# Mutating a nanobody against CCR4-NOT transcription complex subunit 9

Target, CCR4-NOT transcription complex subunit 9: MLWRYCSVWHHTRKPGALVKTDEQEVINFLLTTEIIPLCLRIMESGSELSKTVATFILQKILLDDTGLAYICQTYERFSHVAMILGKMVLQLSKEPSARLLKHVVRCYLRLSDNPRAREALRQCLPDQLKDTTFNQVLKDDTTTKRWLQQLVKNLQEGQVTDPRGIPLPPQ

Starting nanobody, numbered sequentially: QLQLVESGGGLVQAGGSMRLSCAASGFIFFYDVGWHRQAPGKQRELVAKIGFGSTYYDDSVKGRFTISRDNTKNTVYLQMNSLKVEDTAVYYCAAEIRFEGLSEYYWGQGTQVTVSS

Predicted starting complex, target first:
Amino acid sequence: MLWRYCSVWHHTRKPGALVKTDEQEVINFLLTTEIIPLCLRIMESGSELSKTVATFILQKILLDDTGLAYICQTYERFSHVAMILGKMVLQLSKEPSARLLKHVVRCYLRLSDNPRAREALRQCLPDQLKDTTFNQVLKDDTTTKRWLQQLVKNLQEGQVTDPRGIPLPPQ
Amino acid sequence: QLQLVESGGGLVQAGGSMRLSCAASGFIFFYDVGWHRQAPGKQRELVAKIGFGSTYYDDSVKGRFTISRDNTKNTVYLQMNSLKVEDTAVYYCAAEIRFEGLSEYYWGQGTQVTVSS
Repeated sequence: MLWRYCSVWHHTRKPGALVKTDEQEVINFLLTTEIIPLCLRIMESGSELSKTVATFILQKILLDDTGLAYICQTYERFSHVAMILGKMVLQLSKEPSARLLKHVVRCYLRLSDNPRAREALRQCLPDQLKDTTFNQVLKDDTTTKRWLQQLVKNLQEGQVTDPRGIPLPPQ
Repeated sequence: QLQLVESGGGLVQAGGSMRLSCAASGFIFFYDVGWHRQAPGKQRELVAKIGFGSTYYDDSVKGRFTISRDNTKNTVYLQMNSLKVEDTAVYYCAAEIRFEGLSEYYWGQGTQVTVSS
């Protein structure tokens, strides 16, 4: 069933209510089944392909406005997601996978759309996403490079400084 | 690597029942898990499969066999009722995950089921 839901996301380009029904129905199902904790466990310790699937499902939940709101609703939910993503970045720095990294980066980028999550990410985004660690694995992946560039830009924008260039403390 | 271990096979009289178990060494939630069987001299055939929220049964076992999943134990079961001599085979558990053109497929070592008349 879950794989059929993943496939349905590509069928659902119908006008109006049918598009909402297909995608929103899948997101609502995923939220009510408590799938997020299961995805996080698999992301931490699964095979590369199973981690990629779990991360893709988390990405789809985050891309939906209701899903993003749910994950960012409490510090506990957000911090658990951020912790697991951070562990994955460390694992990827040692055993690279462009496919998995793409989904991890997209998850971070979407989280940065939420103002509280964005502020927390300014403090906890792994350094490996900001340095040259992944340059080789991403050499031919312009989409993921662009997502990383936008992520870093999102985390720099909205910081408040006084006219003398002194950053204000985070909230 | 996911490892699958079947158990529960043995000798049973025709008309009897038996339950096979397939225990996985890791989380199988995102996998399609199936039971296949191979009788002597025949090709291995899919008997039943369970995915997330869906099941499949071969016509030869429909109504007699039930596949089920316990995700807390990472175990898939095949309940076999009204067994027939032609159900005699080695039963193999298999787990498959497919995503973005890649796949992983794992097999157990099999468990013998012998149905006597």

Every structure and binding effect described here is computed rather than measured.

## 1. Phe27→Glu

The first variant carries Phe27→Glu in the binder's CDR1, and the modelled interface improves. Phenylalanine rests against target Arg41 and Ile42. Glutamate keeps the Ile42 contact, reaches target Leu38 and forms a salt bridge with Arg41. Elsewhere, binder Glu104 gains a hydrogen bond to the backbone of target Leu49. A negative charge probably suits the neighbouring arginine better than a ring does, and Glu27 is carried forward.

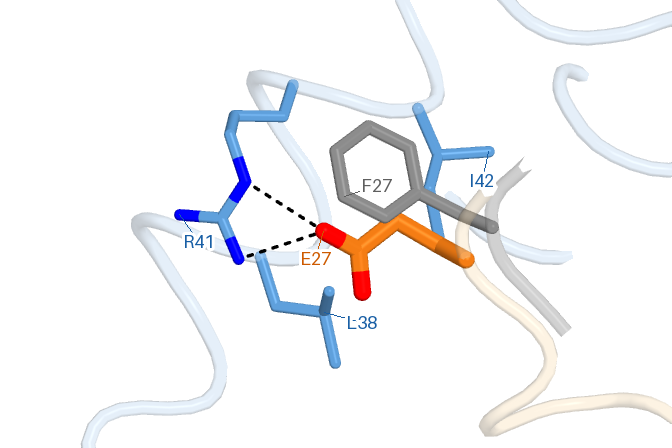
Phe27→Glu beside target Leu38, Arg41 and Ile42, with the old side chain gray, the new one orange and target residues blue. Here and below, any dashes link polar atoms that lie close in one sampled model; the text counts only contacts that most of the models share.

## 2. Phe99→Tyr and Glu100→His

With Phe99→Tyr and Glu100→His in CDR3, computed binding goes down sharply. In the best design so far, binder Phe99 lies against target Leu49, Thr52, Val53 and Phe56, while binder Glu100 forms a salt bridge with target Arg99 and a hydrogen bond with target His103. The variant cannot be placed reliably. Adding a hydroxyl to a largely nonpolar patch or removing the negative charge could each be responsible.

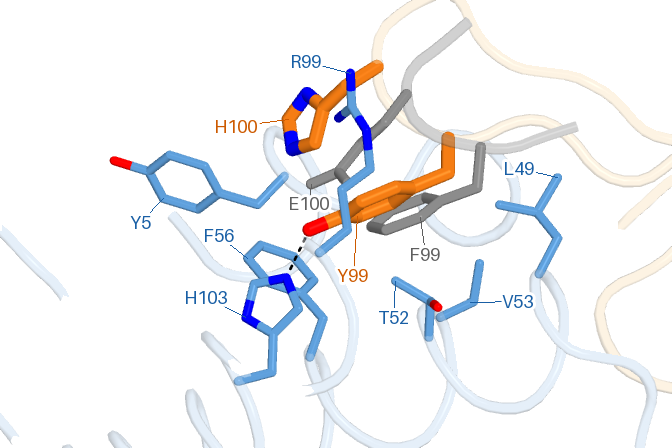
Phe99→Tyr and Glu100→His with target Leu49, Val53, Phe56, Arg99 and His103.

## 3. Phe52→Gly and Ile97→Leu

Pairing Phe52→Gly in CDR2 with Ile97→Leu in CDR3 is expected to enhance affinity. Binder position 52 trades ring packing on target Trp3 for a backbone hydrogen bond to target His10. Leu97 meets the same target residues as isoleucine: Leu49, Ser50 and Val53. The nanobody moves, giving up its Phe29 contact with target Leu2 and its Glu104 bond to the target backbone.

Glycine may let the loop settle, or leucine's branching may fit better, but the two effects cannot be separated. Both mutations are kept.

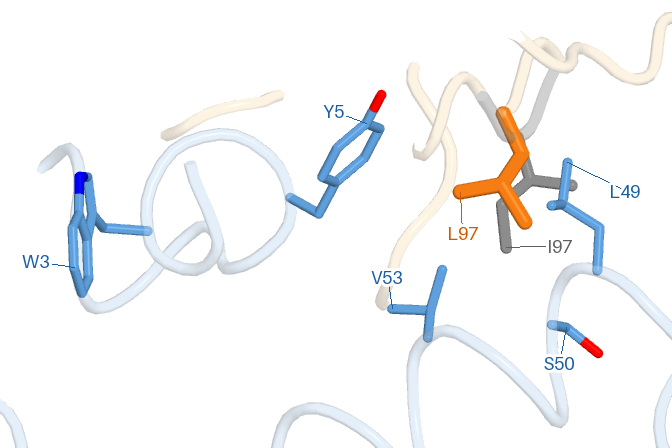
Ile97→Leu with target Leu49, Ser50 and Val53.

## 4. Arg98→Gly and Tyr106→Gln

The CDR3 variant with Arg98→Gly and Tyr106→Gln comes out behind in the prediction. Arg98 has no stable partner on the target, and glycine only grazes target Trp3. Glutamine gives up the tyrosine's faint contact with target Ser47, and binder Glu104 stops packing against target Leu49. The cost may be indirect, through a change in the loop's shape.

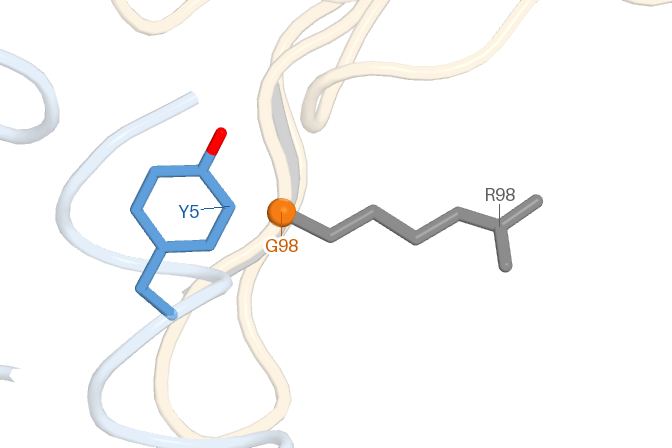
Arg98→Gly with target Tyr5.

## 5. Tyr31→Glu and Gly53→Asp

Introducing Tyr31→Glu in CDR1 and Gly53→Asp in CDR2 makes the modelled interface deteriorate. Tyr31 brushes target Ser47 and Ser50, whereas glutamate brushes only Ser50. The light contact at binder position 53 moves from target Ser7 and His10 to Trp3, and binder Phe29 regains target Leu2. Neither new carboxylate finds a salt bridge, so they may lose some hydration for little return.

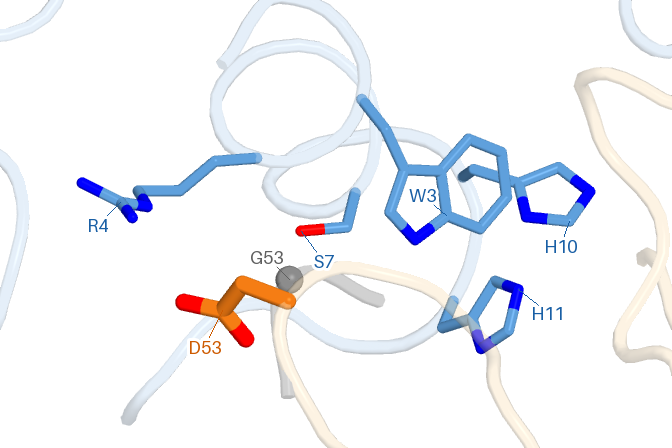
Gly53→Asp with target Trp3, Arg4, Ser7 and His10.

## 6. Tyr31→Leu and Leu102→Val

Together, Tyr31→Leu in CDR1 and Leu102→Val in CDR3 are expected to reduce affinity greatly. Leu102 spans target Leu49 and Arg99, but the shorter valine reaches only Leu49, and Leu31 makes no lasting contact. As the binder shifts, its Glu100 loses a backbone hydrogen bond to target Arg99, its Phe30 leaves target Ala54, and its Gly52 releases target His10. Leucine's reach at position 102 may help seat CDR3, though the mutation at 31 could share the blame.

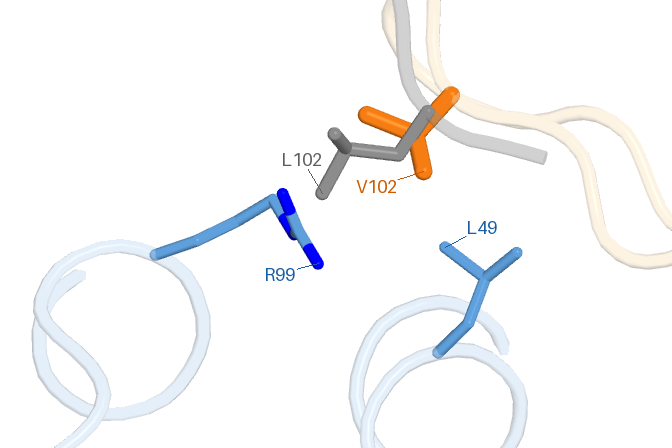
Leu102→Val with target Leu49 and Arg99.

## 7. Ser103→Thr

Ser103→Thr in CDR3 leaves computed binding about the same. Either side chain just skims target Leu49, so the added methyl group has little to act on. The binder moves and its Gly52 loses the hydrogen bond to target His10, which suggests that this bond contributes little. The best design so far retains serine.

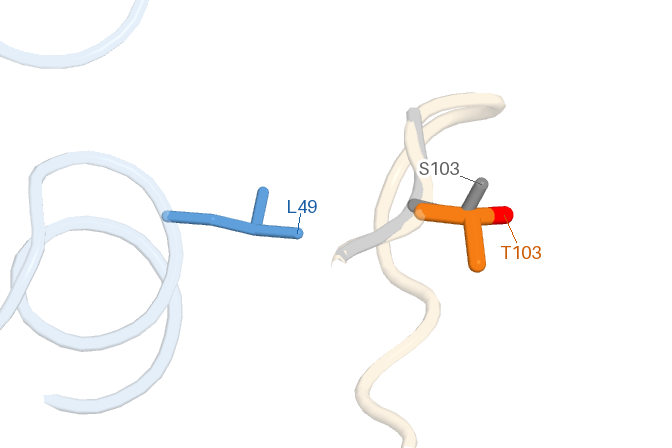
Ser103→Thr with target Leu49.

## 8. Phe30→Trp, Leu97→Lys and Ser103→Trp

This variant combines Phe30→Trp in CDR1 with Leu97→Lys and Ser103→Trp in CDR3, and it falls far behind in the prediction. Binder Phe30 normally sits among target Ile42, Val53, Ala54 and Ile57, and binder Leu97 against target Leu49, Ser50 and Val53, while Ser103 is peripheral. No dependable arrangement of the new complex emerges. Tryptophan may be too bulky, and lysine would bring a charge onto a mostly hydrophobic surface.

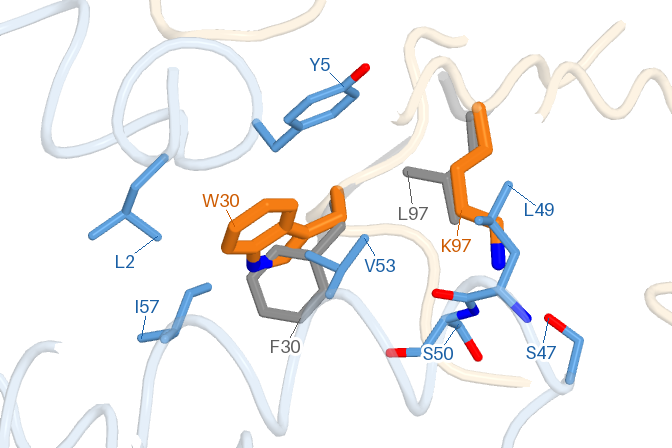
Phe30→Trp and Leu97→Lys laid onto the earlier design's pose, with target Leu49, Ser50, Val53 and Ile57.

## 9. Glu100→Ser

After the single CDR3 mutation Glu100→Ser, the modelled interface deteriorates severely. Glutamate holds target Arg99 through packing, a salt bridge and a backbone hydrogen bond, and it also hydrogen-bonds to target His103. The short, neutral serine keeps only a glancing contact with Arg99, and the binder shifts. With nothing else mutated, this is good evidence that the position benefits from glutamate's charge, its reach or both.

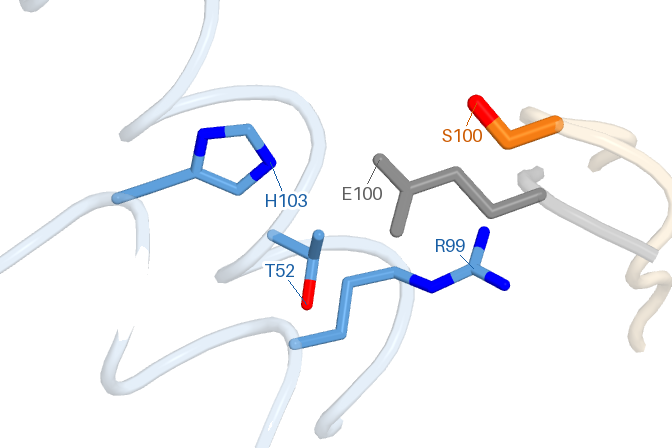
Glu100→Ser with target Thr52, Arg99 and His103.

## 10. Glu27→Phe, Gly52→Phe and Tyr105→Gly

When the reversions Glu27→Phe and Gly52→Phe join Tyr105→Gly in CDR3, computed binding goes down. Phe27 lies against target Leu38, Arg41 and Ile42 but cannot form the salt bridge. In the altered pose, binder position 52 exchanges its bond to target His10 for packing on target Trp3 and a backbone hydrogen bond with target Arg4. Neither residue at 105 engages the target steadily. The lost charge pair is a plausible cause, in line with variant 1.

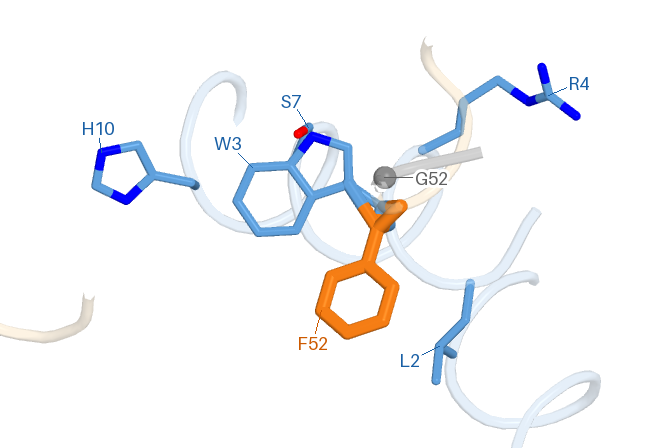
Gly52→Phe with target Trp3, Arg4 and His10.

## 11. Glu27→Tyr and Leu97→His

Glu27→Tyr in CDR1 with Leu97→His in CDR3 is expected to reduce affinity by a wide margin. The binder's placement becomes too uncertain to assign new contacts. Tyrosine lacks the charge that pairs with target Arg41, and histidine puts a polar ring where leucine meets target Leu49, Ser50 and Val53. Either change could contribute.

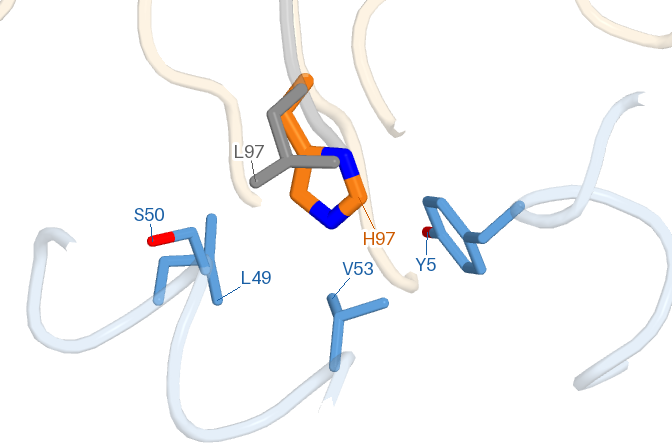
Leu97→His laid onto the earlier design's pose, with target Tyr5, Leu49, Ser50 and Val53.

## 12. Glu27→Phe, Gly52→Phe and Gly53→Leu

Here Glu27→Phe in CDR1 accompanies Gly52→Phe and Gly53→Leu in CDR2, and the variant comes out behind in the prediction. The repositioned binder makes new contacts: its Phe52 with target Met1, Leu2 and Phe29, its Leu53 with target Tyr5, its Asp32 with target Met1, and its Phe99 with target Trp3. However, the salt bridge to target Arg41 and the bond to target His10 disappear, and binder Arg98 approaches the similarly charged target Arg4. Extra packing apparently fails to offset the poorer electrostatics.

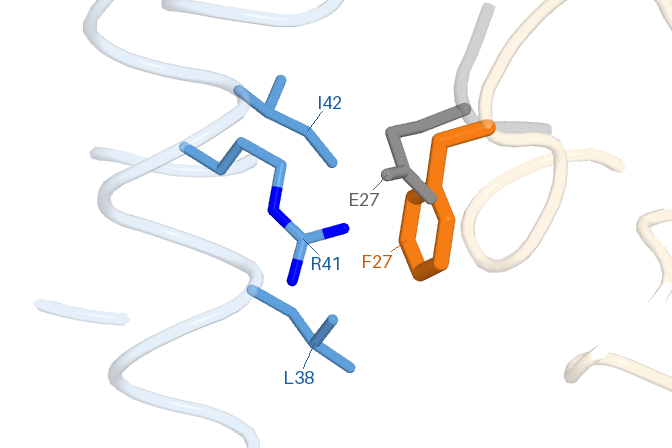
Glu27→Phe with target Leu38, Arg41 and Ile42.

## 13. Gly53→Thr and Ser103→Leu

With Gly53→Thr in CDR2 and Ser103→Leu in CDR3, predicted affinity is essentially unchanged. Threonine drops the marginal contacts with target Ser7 and His10, while leucine, like serine, only grazes target Leu49. Binder Glu104 recovers its hydrogen bond to that residue's backbone without evident benefit. Both positions seem tolerant of these mutations, and neither is adopted.

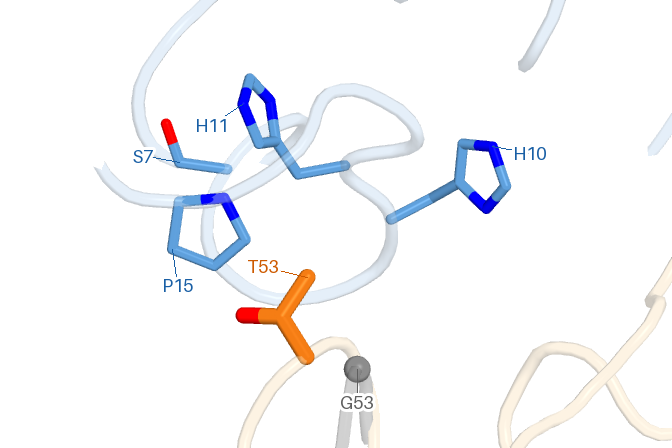
Gly53→Thr with target Ser7, His10, His11 and Pro15.

## 14. Phe99→Arg

Phe99→Arg, alone in the binder's CDR3, sends computed binding steeply down. The phenyl ring covers target Leu49, Thr52, Val53 and Phe56 on one face of a helix, and with arginine the complex has no trustworthy geometry. A flexible, charged side chain is probably a poor match for this surface, which offers little to replace the water it would shed.

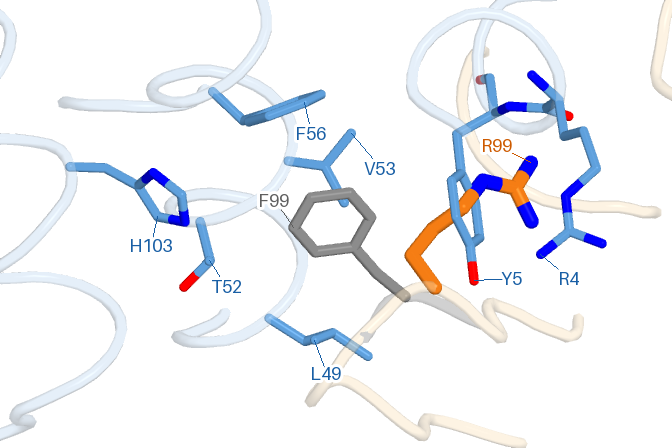
Phe99→Arg laid onto the earlier design's pose, with target Leu49, Thr52, Val53 and Phe56.

## 15. Gly52→Leu and Arg98→Ile

On combining Gly52→Leu in CDR2 with Arg98→Ile in CDR3, the modelled interface deteriorates. The binder moves, its backbone bond to target His10 is lost, and neither new side chain finds a steady partner. Variant 7 loses the same bond at no clear cost, so the contacts do not fully explain this result.

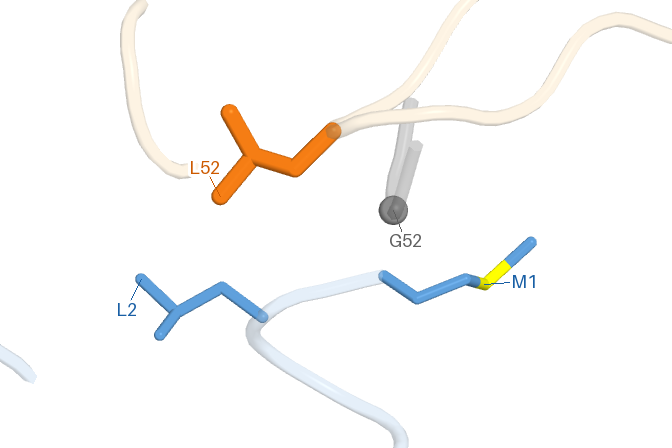
Gly52→Leu with target Met1 and Leu2, the old binder laid onto the new pose.

## 16. Phe30→Ser, Phe99→His and Tyr106→Leu

A variant bearing Phe30→Ser in CDR1 plus Phe99→His and Tyr106→Leu in CDR3 comes out far behind in the prediction. Its position on the target is unresolved. Serine removes the ring that meets target Ile42, Val53, Ala54 and Ile57, and histidine brings polarity to the patch around target Phe56. These changes probably matter more than replacing Tyr106, which hardly reaches target Ser47, although none is tested alone.

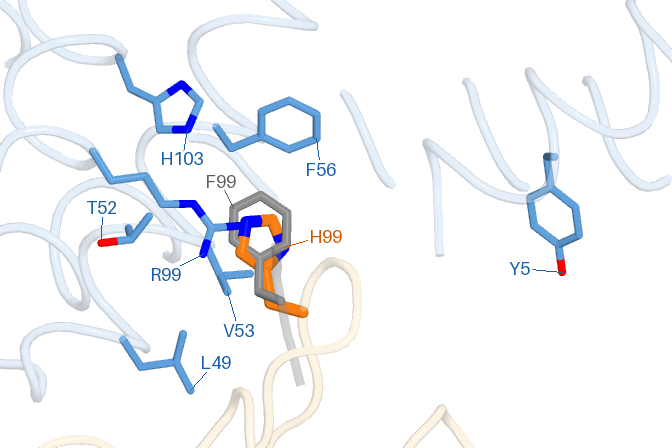
Phe99→His with target Leu49, Thr52, Val53 and Phe56.

## 17. Phe29→Ala, Gly51→Ile and Arg98→Ser

With Phe29→Ala in CDR1, Gly51→Ile in CDR2 and Arg98→Ser in CDR3, computed binding goes up. Binder Phe29 rests on target Ile35 and Leu38, whereas alanine only brushes target Tyr5 and Leu38. The nanobody shifts, and its Phe30 gains target Ile35, Leu38 and Cys39. Binder Ile51 lightly touches target Arg4, position 98 still has no stable contact, and Gly52 loses its bond to target His10.

Removing one ring may let its neighbour settle more fully onto the hydrophobic surface, but no single mutation can be credited. All three enter the best design so far.

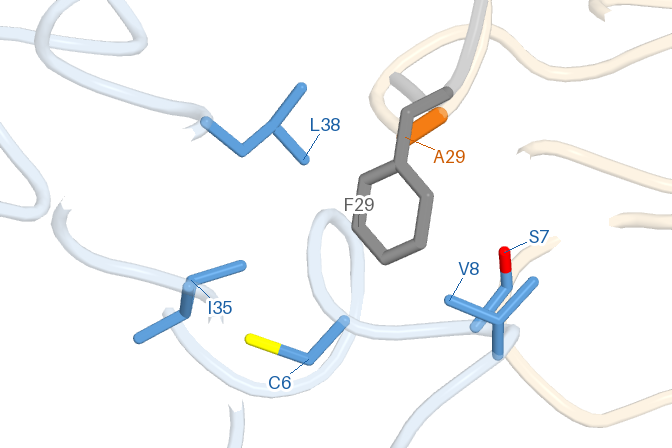
Phe29→Ala with target Ile35 and Leu38.

## 18. Glu27→Tyr

On its own, Glu27→Tyr in CDR1 is expected to reduce affinity substantially. Tyrosine retains contact with target Leu38 but loses target Ile42 and the salt bridge to Arg41. The binder moves, and its Phe30 comes away from target Ile35, Leu38 and Cys39. Glutamate may therefore both pair with a charge and help hold CDR1 in position, and it stays.

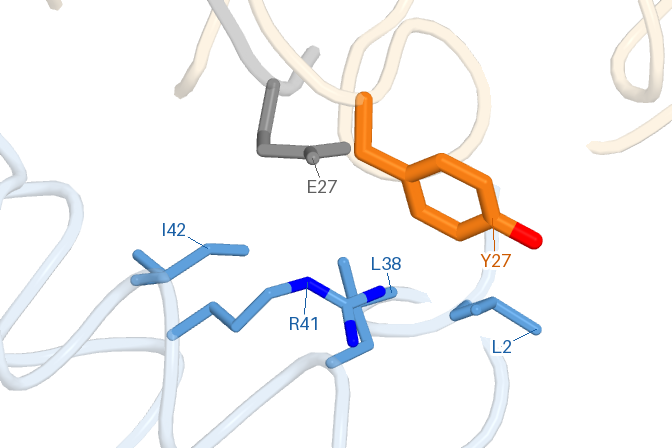
Glu27→Tyr with target Leu38, Arg41 and Ile42.

## The resulting design and what the target favors

Variant 17 is the best overall and comes out far ahead of the starting nanobody in the prediction. It carries Phe27→Glu, Phe29→Ala, Gly51→Ile, Phe52→Gly, Ile97→Leu and Arg98→Ser. Its interface is modelled with confidence and includes a salt bridge between binder Asp32 and target Arg4.

Final sequence: QLQLVESGGGLVQAGGSMRLSCAASGEIAFYDVGWHRQAPGKQRELVAKIIGGSTYYDDSVKGRFTISRDNTKNTVYLQMNSLKVEDTAVYYCAAELSFEGLSEYYWGQGTQVTVSS

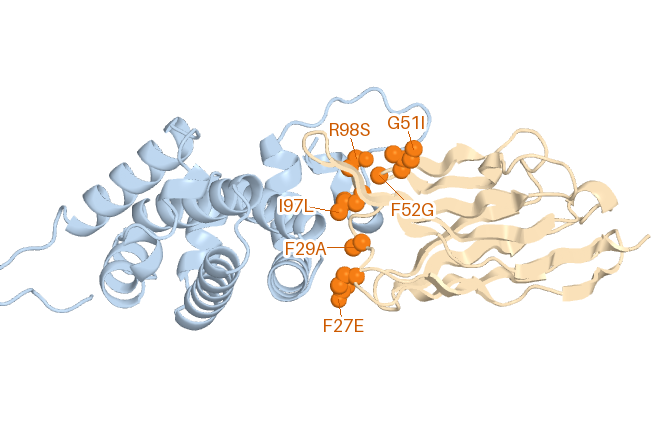
The whole final complex, with the target pale blue, the binder pale orange and side chains that differ from the start as orange spheres.

The predictions favor a hydrophobic centre laid against the target's helices. Binder Phe30 covers a patch running from target Ile35 to Ile57, perhaps helped by a small neighbour at position 29. Binder Leu97 and Phe99 share target Leu49 and Val53, and binder Leu102 is long enough to span target Leu49 and Arg99.

Around that centre, they favor acidic side chains facing the target's arginines: binder Glu27 with Arg41, Glu100 with Arg99 and Asp32 with Arg4. Single mutations support the first two pairings. The third, like the hydrogen bond from binder Glu104 to target Ser47, rests on the modelled structure alone. At the periphery, binder position 103 accepts serine, threonine or leucine.

The computed outcomes argue against an aromatic residue at binder position 27, a short neutral one at 100 and arginine at 99. With less certainty, because the mutations come in combinations, they also disfavor polar side chains at 30, 97 and 99, extra bulk at 30 or 52, and a shorter side chain at 102. Added packing near the target's N-terminus does not appear to be worth the loss of a well-placed salt bridge.